# A nanobody against a cofactor biosynthesis protein

Let's begin with a glutamate. It sits on a strand of our target, the dinitrogenase iron-molybdenum cofactor biosynthesis protein from Eubacteriales, and offers a binder both its charge and its backbone.

The target: MTYRVALASSDGIVVNRHFGKSEKFQIYEVNDEHEAKFIEERENTPSCQEFEHSEEALLKTIKVIKDCRVVFVSRIGAGAYDELRRHGIEAFEMVREVNEIIEKLKKTNIKYLS

The starting nanobody: QVQLQESGGGLVQAGGSLRLSCAASGRTVSDYGTGWFRQAPGKEREFVAAVDGRFGGTYYADSVKGRFTISRDNAKNTVFLQMNSLKPEDTAVYYCAGGAKLGGPLSEDFFDYWGKGTQVTVSS

The two are predicted to dock like this:
Amino acid sequence: MTYRVALASSDGIVVNRHFGKSEKFQIYEVNDEHEAKFIEERENTPSCQEFEHSEEALLKTIKVIKDCRVVFVSRIGAGAYDELRRHGIEAFEMVREVNEIIEKLKKTNIKYLS
Amino acid sequence: QVQLQESGGGLVQAGGSLRLSCAASGRTVSDYGTGWFRQAPGKEREFVAAVDGRFGGTYYADSVKGRFTISRDNAKNTVFLQMNSLKPEDTAVYYCAGGAKLGGPLSEDFFDYWGKGTQVTVSS
């Protein structure tokens, strides 16, 4: 079984972006043999301006990562969190190095992602 | 410095109940996720239950669903695990663990802070 992971990062090194302000997502794939590989960096038009939210923009951002089971961000609002879960995507707030998160995921059974 | 102190372990007969407490300092249980893991002799440590800090979501291992309830008292900065309908297979050292603000994978690798553990023994 294989799943995809999105990580909100401005530099590809650290998860450092609010979900709604992320311009880039790093995409990794993790498999049943506890292996992981980088797939691609995806561009995104941010869904959240400082004081405004757009449902259309939120759904657009979710579409960018709709093939992922989980997304790691520095921060996420309740509305975006709920909408991601409606699309089968779990969101985690975790400011850490991308490589550290991926190494830990390689040891993690997929059933613990929910 | 974050510290987690478990209490409430002990010996109980099968079918009985026990309530574990995890008193936290150096972080707030209202802001950060807290979980319970357990380790039986000769087995790997396994996830039992967690409550996340941001939205208060609760999570349970399948083996304890319907029998165990995790809760928190933010004023006392304490997380509780109410264990009902205990079985001999629940016998283990129970550890309180501190995680990220919003969830995280429910494996021990994603929890950075750990208590020393409290023994729970369920006799048949």

Numbering runs sequentially along each chain, without an antibody scheme. Our glutamate is target Glu93, which meets binder Arg54 from the CDR2 loop and Leu102 from CDR3. Each candidate makes substitutions in the incumbent, the best nanobody so far. Every structure and outcome here is a computer prediction, with binding judged by a model's rating of the interface and never measured.

## 1. Leu102 to Glu, Pro105 to Phe, Phe110 to Arg

In CDR3, Leu102 touches target Tyr81 and Glu93, Pro105 meets target Phe72, Phe92 and Leu113, and Phe110 rests on target Met94, Lys104 and Leu105. This candidate is predicted to bind far worse. No reliable pose emerges, perhaps because charges land on largely nonpolar patches.

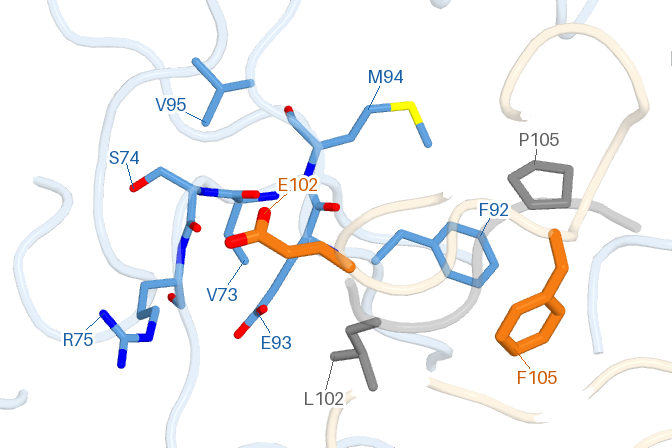
Pro105 to Phe and Leu102 to Glu, overlaid on the earlier pose near target Phe92 and Glu93, with old side chains gray, new ones orange and target residues blue. Throughout, dashed lines are the polar contacts of just the one model drawn; the text follows the consensus of the predictions, so the two can differ.

## 2. Leu102 to Asn

Besides touching target Tyr81, Leu102 pairs its backbone with that of target Glu93. The modelled interaction gets stronger, and this becomes the incumbent. Asn102 hydrogen-bonds to the target backbone at Ala91 and Glu93, suggesting that a small amide suits this exposed strand.

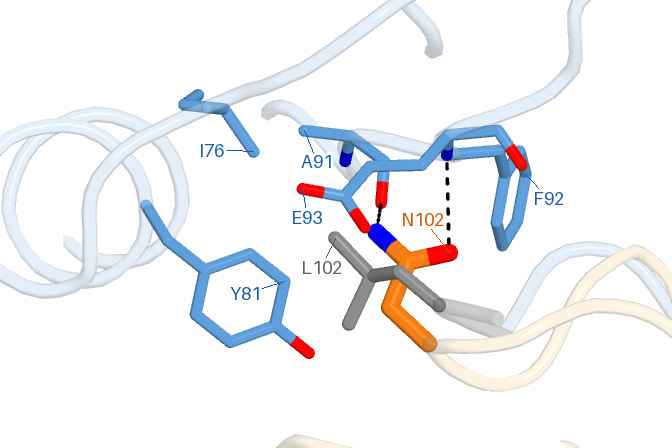
Leu102 to Asn beside target Ala91 and Glu93.

## 3. Phe55 to Gln, Asn102 to Gly, Gly103 to Asp, Phe110 to Leu

Phe55, in CDR2, lies against target Ala78 and Tyr81. Asn102 holds the strand, Gly103 grazes it, and Phe110 covers target Met94. The calculation strongly disfavors this set and finds no convincing arrangement. Losing two aromatic rings may contribute.

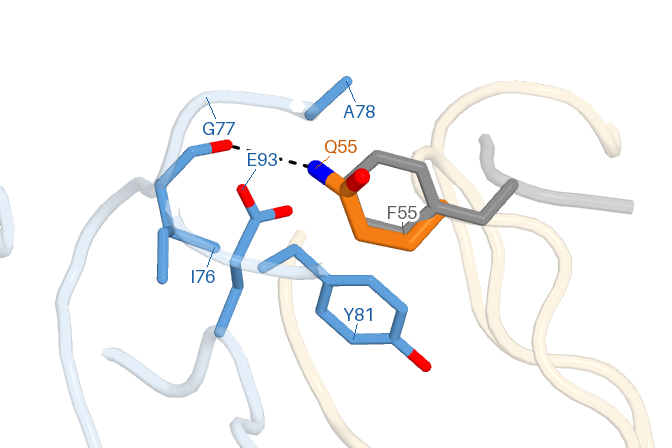
Phe55 to Gln near target Ala78 and Tyr81.

## 4. Leu106 to Gln

Leu106, in CDR3, leans on target Tyr112 and shares a backbone hydrogen bond with it. Glutamine is inferior by the score. Both contacts survive, while binder Asn102 shifts its bond away from the Glu93 backbone, so the cause is unclear.

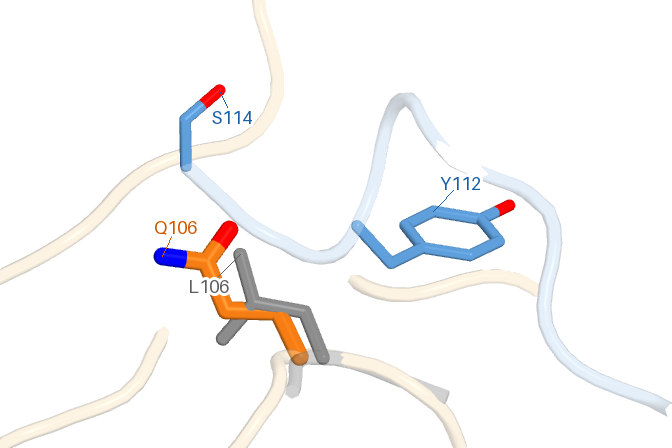
Leu106 to Gln beside target Tyr112 and Ser114.

## 5. Asn102 to Gly

Now we remove just the side chain lying along target Ala91 to Glu93. The modelled interaction gets much weaker. Glycine only brushes Glu93, and binder Leu106 loses its backbone bond to target Tyr112. A side chain here probably helps seat the whole loop.

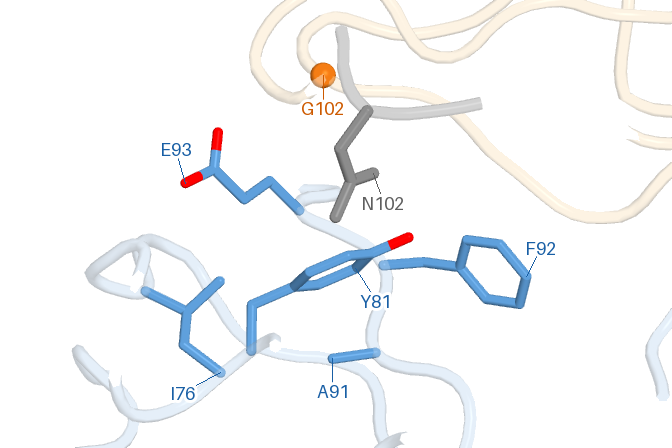
Asn102 to Gly beside target Ala91, Phe92 and Glu93.

## 6. Arg54 to His, Phe55 to Met, Gly104 to Ser, Asp112 to Trp

Binder Arg54 and Asp112 form salt bridges with target Glu93 and Arg96, respectively. Phe55 meets target Tyr81, and Gly104 skims the strand. The result is far inferior by the score, with no dependable pose. Giving up both charge pairs is a plausible cause.

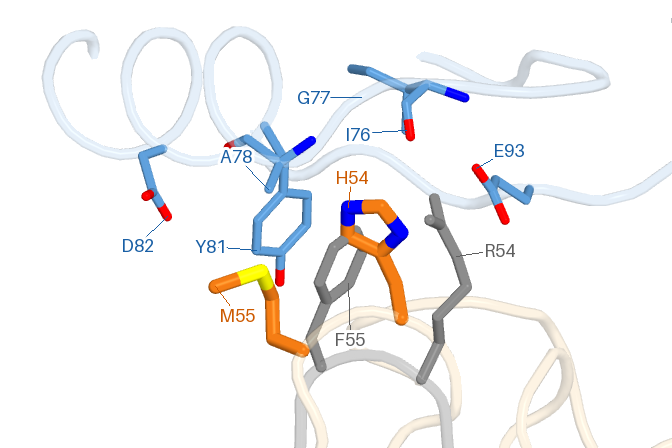
Arg54 to His and Phe55 to Met near target Tyr81 and Glu93.

## 7. Arg54 to Pro, Phe55 to Pro, Ser107 to Lys, Asp109 to Glu

The CDR2 pair contacts target Ile76, Tyr81 and Glu93. In CDR3, Ser107 hydrogen-bonds to target Thr108, and Asp109 pairs with target Lys107. Predicted binding is much worse, and the placement is uncertain. Consecutive prolines may distort CDR2.

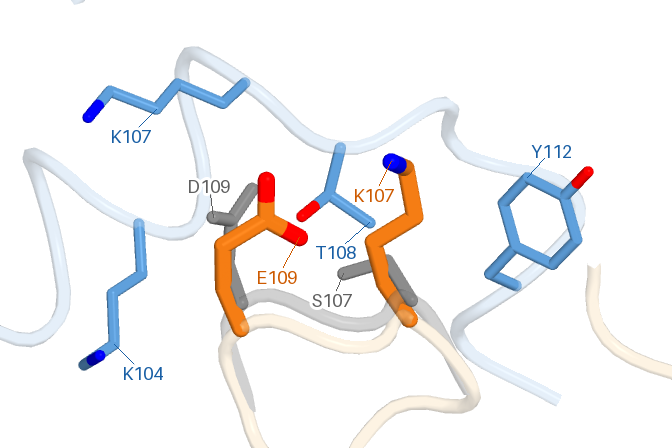
Ser107 to Lys and Asp109 to Glu near target Lys107 and Thr108.

## 8. Ala100 to Pro

Ala100, early in CDR3, hardly reaches target Glu93 and Met94. The calculation disfavors proline. It does contact Met94, but the pose shifts and binder Pro105 leaves its hydrophobic patch, which may cost more than is gained.

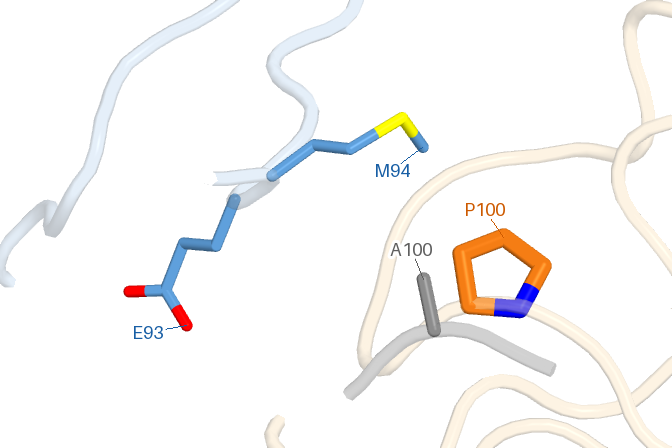
Ala100 to Pro beside target Glu93 and Met94.

## 9. Asn102 to Leu, Pro105 to Gly, Ser107 to Asn

These residues touch the target's strand, its Phe72 patch and its Thr108, respectively. The modelled interaction weakens sharply, leaving no trustworthy pose. Glycine in place of proline might loosen the loop, though we cannot separate the three effects.

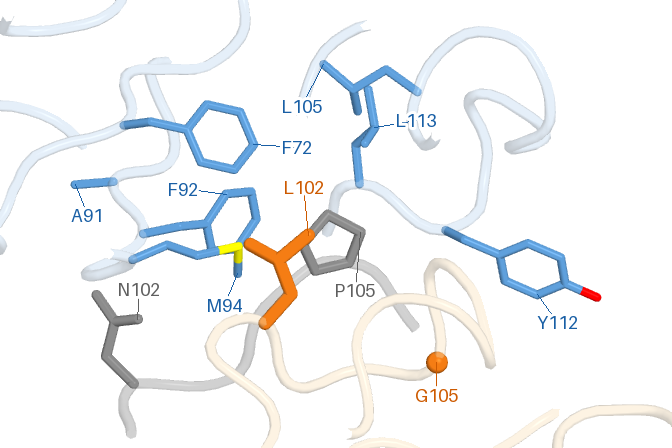
Asn102 to Leu and Pro105 to Gly, overlaid on the earlier pose near target Phe72 and Phe92.

## 10. Arg54 to Lys, Asn102 to Lys, Gly103 to Ala, Asp112 to Leu

Arg54 and Asn102 engage target Glu93, Gly103 grazes target Phe92, and Asp112 pairs with target Arg96. This candidate is heavily disfavored, and the model cannot place it with confidence. Disrupted polar contacts along the strand could be responsible.

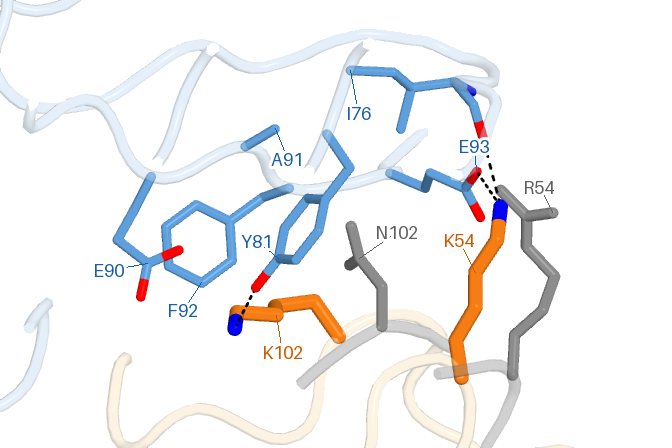
Asn102 to Lys and Arg54 to Lys near target Ile76 and Glu93.

## 11. Ala100 to Pro, Leu106 to Gln, Asp109 to Trp

Ala100 lies near target Met94, Leu106 on target Tyr112, and Asp109 against target Lys104 and Lys107. By the score it is about level, so the incumbent stays. Trp109 lies along both lysines and bonds to the Lys107 backbone. Since each of the other substitutions is disfavored alone, tryptophan seems to compensate.

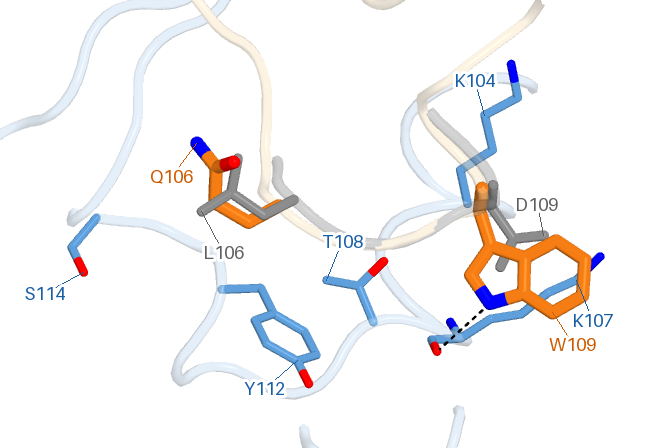
Asp109 to Trp and Leu106 to Gln near target Lys104, Lys107 and Tyr112.

## 12. Phe55 to Ile, Asp109 to Gly, Asp112 to Gly

Phe55 sits on target Ala78 and Tyr81, while the aspartates pair with target Lys107 and Arg96. The candidate is predicted to bind far worse. No clear pose is found, possibly because a ring and two salt bridges disappear together.

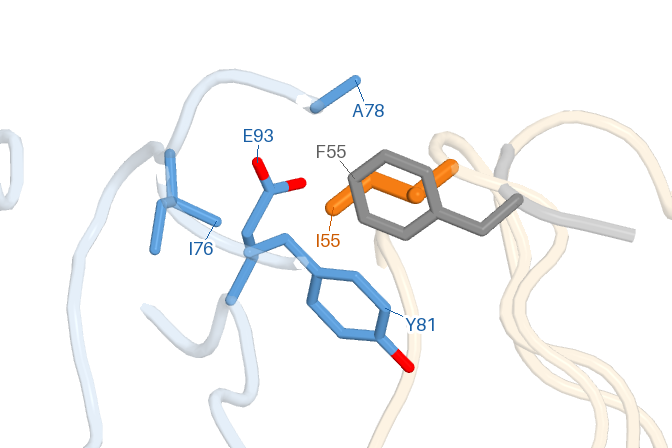
Phe55 to Ile near target Ala78 and Tyr81.

## 13. Lys101 to Arg, Asn102 to Asp, Ser107 to Gly, Asp109 to Gly

Lys101 brushes target Glu93, Asn102 bonds to the strand, and Ser107 and Asp109 hold target Thr108 and Lys107. This set is far inferior by the score. Asp102 pairs with target Arg96 in place of the strand bonds, and the glycines keep little contact, so CDR3 probably loses its seating.

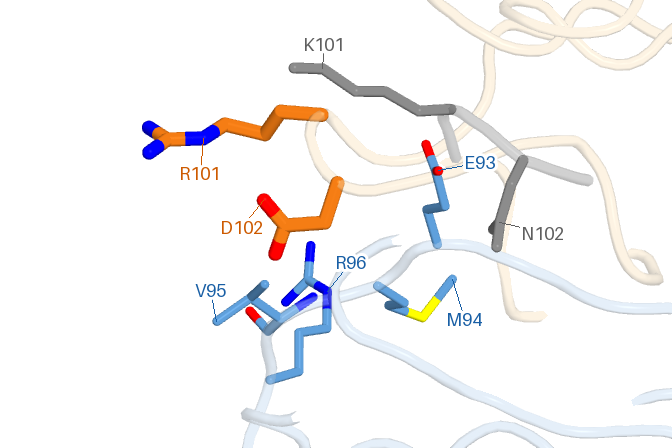
Asn102 to Asp and Lys101 to Arg near target Glu93 and Arg96, with the old binder overlaid on the new pose.

## 14. Gly57 to Asn, Leu106 to Gln, Asp109 to Trp

Gly57, in CDR2, has no lasting contact. Leu106 touches target Tyr112, and Asp109 target Lys104 and Lys107. The calculation favors this trio, and all three carry forward. Asn57 hydrogen-bonds to target Tyr81, Gln106 keeps Tyr112, and Trp109 covers the lysines. The added bond and a broad ring against the lysines' nonpolar stems may both help.

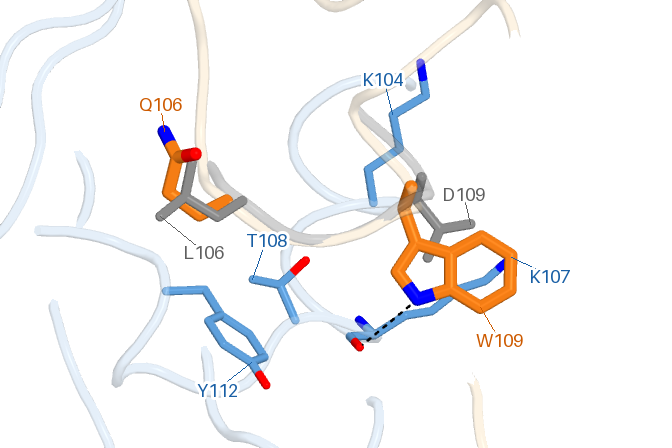
Asp109 to Trp and Leu106 to Gln beside target Lys107 and Tyr112.

## 15. Lys101 to Tyr, Gln106 to Gly, Ser107 to Ala, Trp109 to Asp

Lys101 grazes target Glu93, and the others bond to target Tyr112, Thr108 and Lys107, respectively. The modelled interaction gets far weaker. Tyr101 reaches target Met94, but those three hydrogen bonds vanish, which likely outweighs that gain.

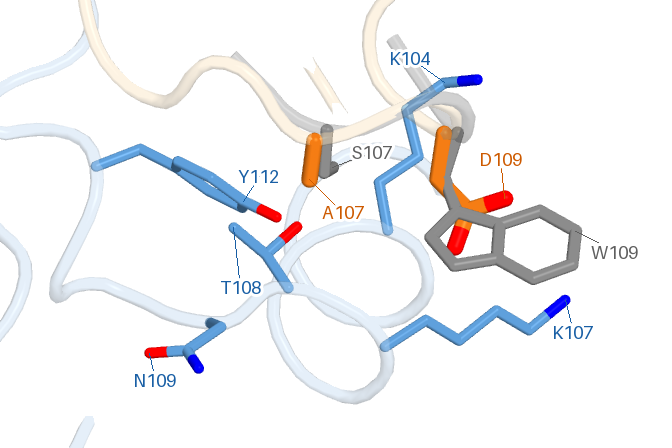
Trp109 to Asp and Ser107 to Ala near target Lys104, Lys107 and Thr108.

## 16. Gly103 to Ile

Gly103 lightly skims target Phe92 through Met94. With isoleucine, the nanobody is predicted to bind worse. The new side chain scarcely meets Phe92, and binder Phe55 loses contact with target Ile76. Perhaps this turn needs glycine's flexibility.

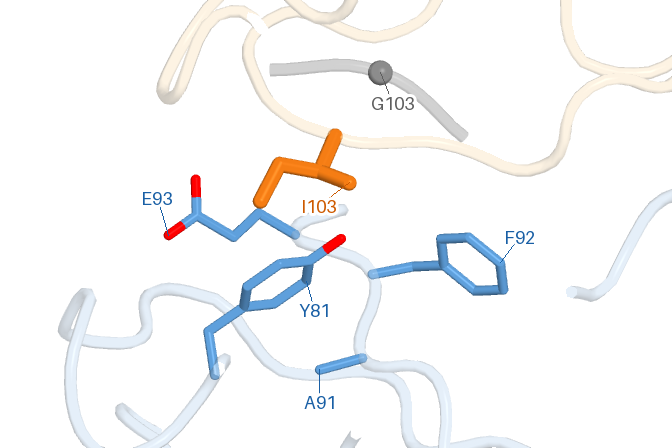
Gly103 to Ile beside target Phe92 and Glu93.

## 17. Asp31 to Glu, Ala100 to Pro, Asn102 to Leu

Asp31, in CDR1, has no stable partner, Ala100 grazes target Met94, and Asn102 bonds to target Glu93. The candidate is inferior by the score. Leu102 regains target Tyr81 and backbone pairing with Glu93, but Pro100 adds little. Lost contacts at target Ile76, Tyr112 and Ser114 offer no firm explanation.

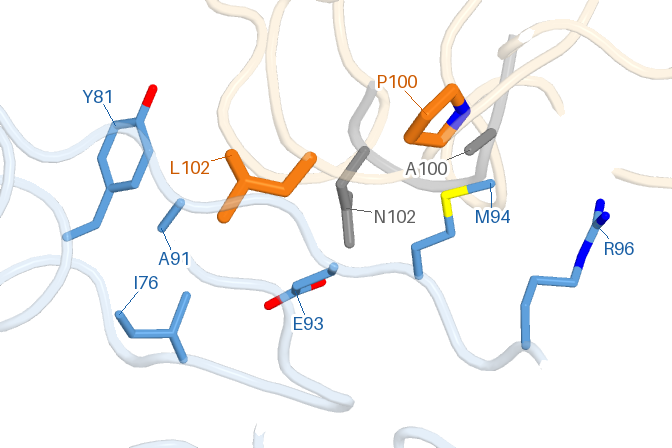
Asn102 to Leu and Ala100 to Pro near target Tyr81, Glu93 and Met94.

## 18. Tyr32 to Phe, Ala100 to Pro, Asn102 to Leu, Pro105 to Leu

Tyr32, in CDR1, makes no consistent contact. Ala100 and Asn102 face the strand, and Pro105 rests on target Phe72, Phe92 and Leu113. This candidate is predicted to bind better and becomes the incumbent.

Pro100 now presses on target Met94 and Leu102 pairs with target Glu93, while binder Phe32 and Leu105 find no regular partner. Candidate 17 shares two of these substitutions and loses the same outlying contacts, so contacts explain little. A change in loop shape is one possibility.

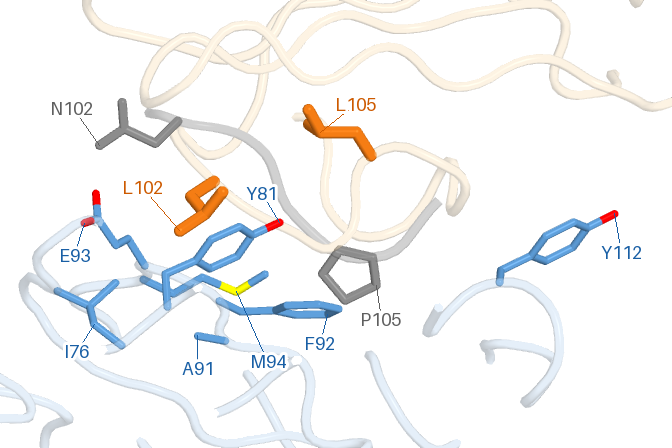
Asn102 to Leu and Pro105 to Leu near target Tyr81, Phe92 and Glu93.

## What this target wants

Candidate 18 is the overall best, predicted to bind far better than the start. It carries Phe32, Asn57, Pro100, Leu105, Gln106 and Trp109, with position 102 back at leucine.

Its sequence: QVQLQESGGGLVQAGGSLRLSCAASGRTVSDFGTGWFRQAPGKEREFVAAVDGRFGNTYYADSVKGRFTISRDNAKNTVFLQMNSLKPEDTAVYYCAGGPKLGGLQSEWFFDYWGKGTQVTVSS

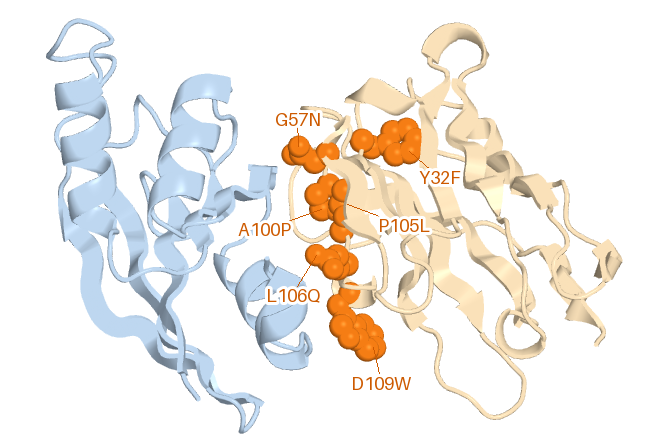
The final complex, with the target pale blue, the binder pale orange and side chains that differ from the start as orange spheres.

The predictions favor a binder built around target Glu93. Binder Arg54 supplies the opposite charge, while position 102 follows the strand with leucine or asparagine, depending on the surrounding loop.

Around that center, they favor binder Phe55 and Asn57 at target Tyr81, a hydrogen-bonding Ser107 at target Thr108, and a broad Trp109 at the target's lysines. The best design also keeps an aromatic Phe110 on target Met94 and an acidic Asp112 at target Arg96. Like Arg54, these positions are only changed in groups, so their individual roles remain inferences.

The predictions argue against glycine at binder position 102, bulk at 103, and stripping several aromatic or polar contacts at once. They also show that context matters: Pro100 and Gln106 are each disfavored alone, yet both belong to the design the calculation favors most.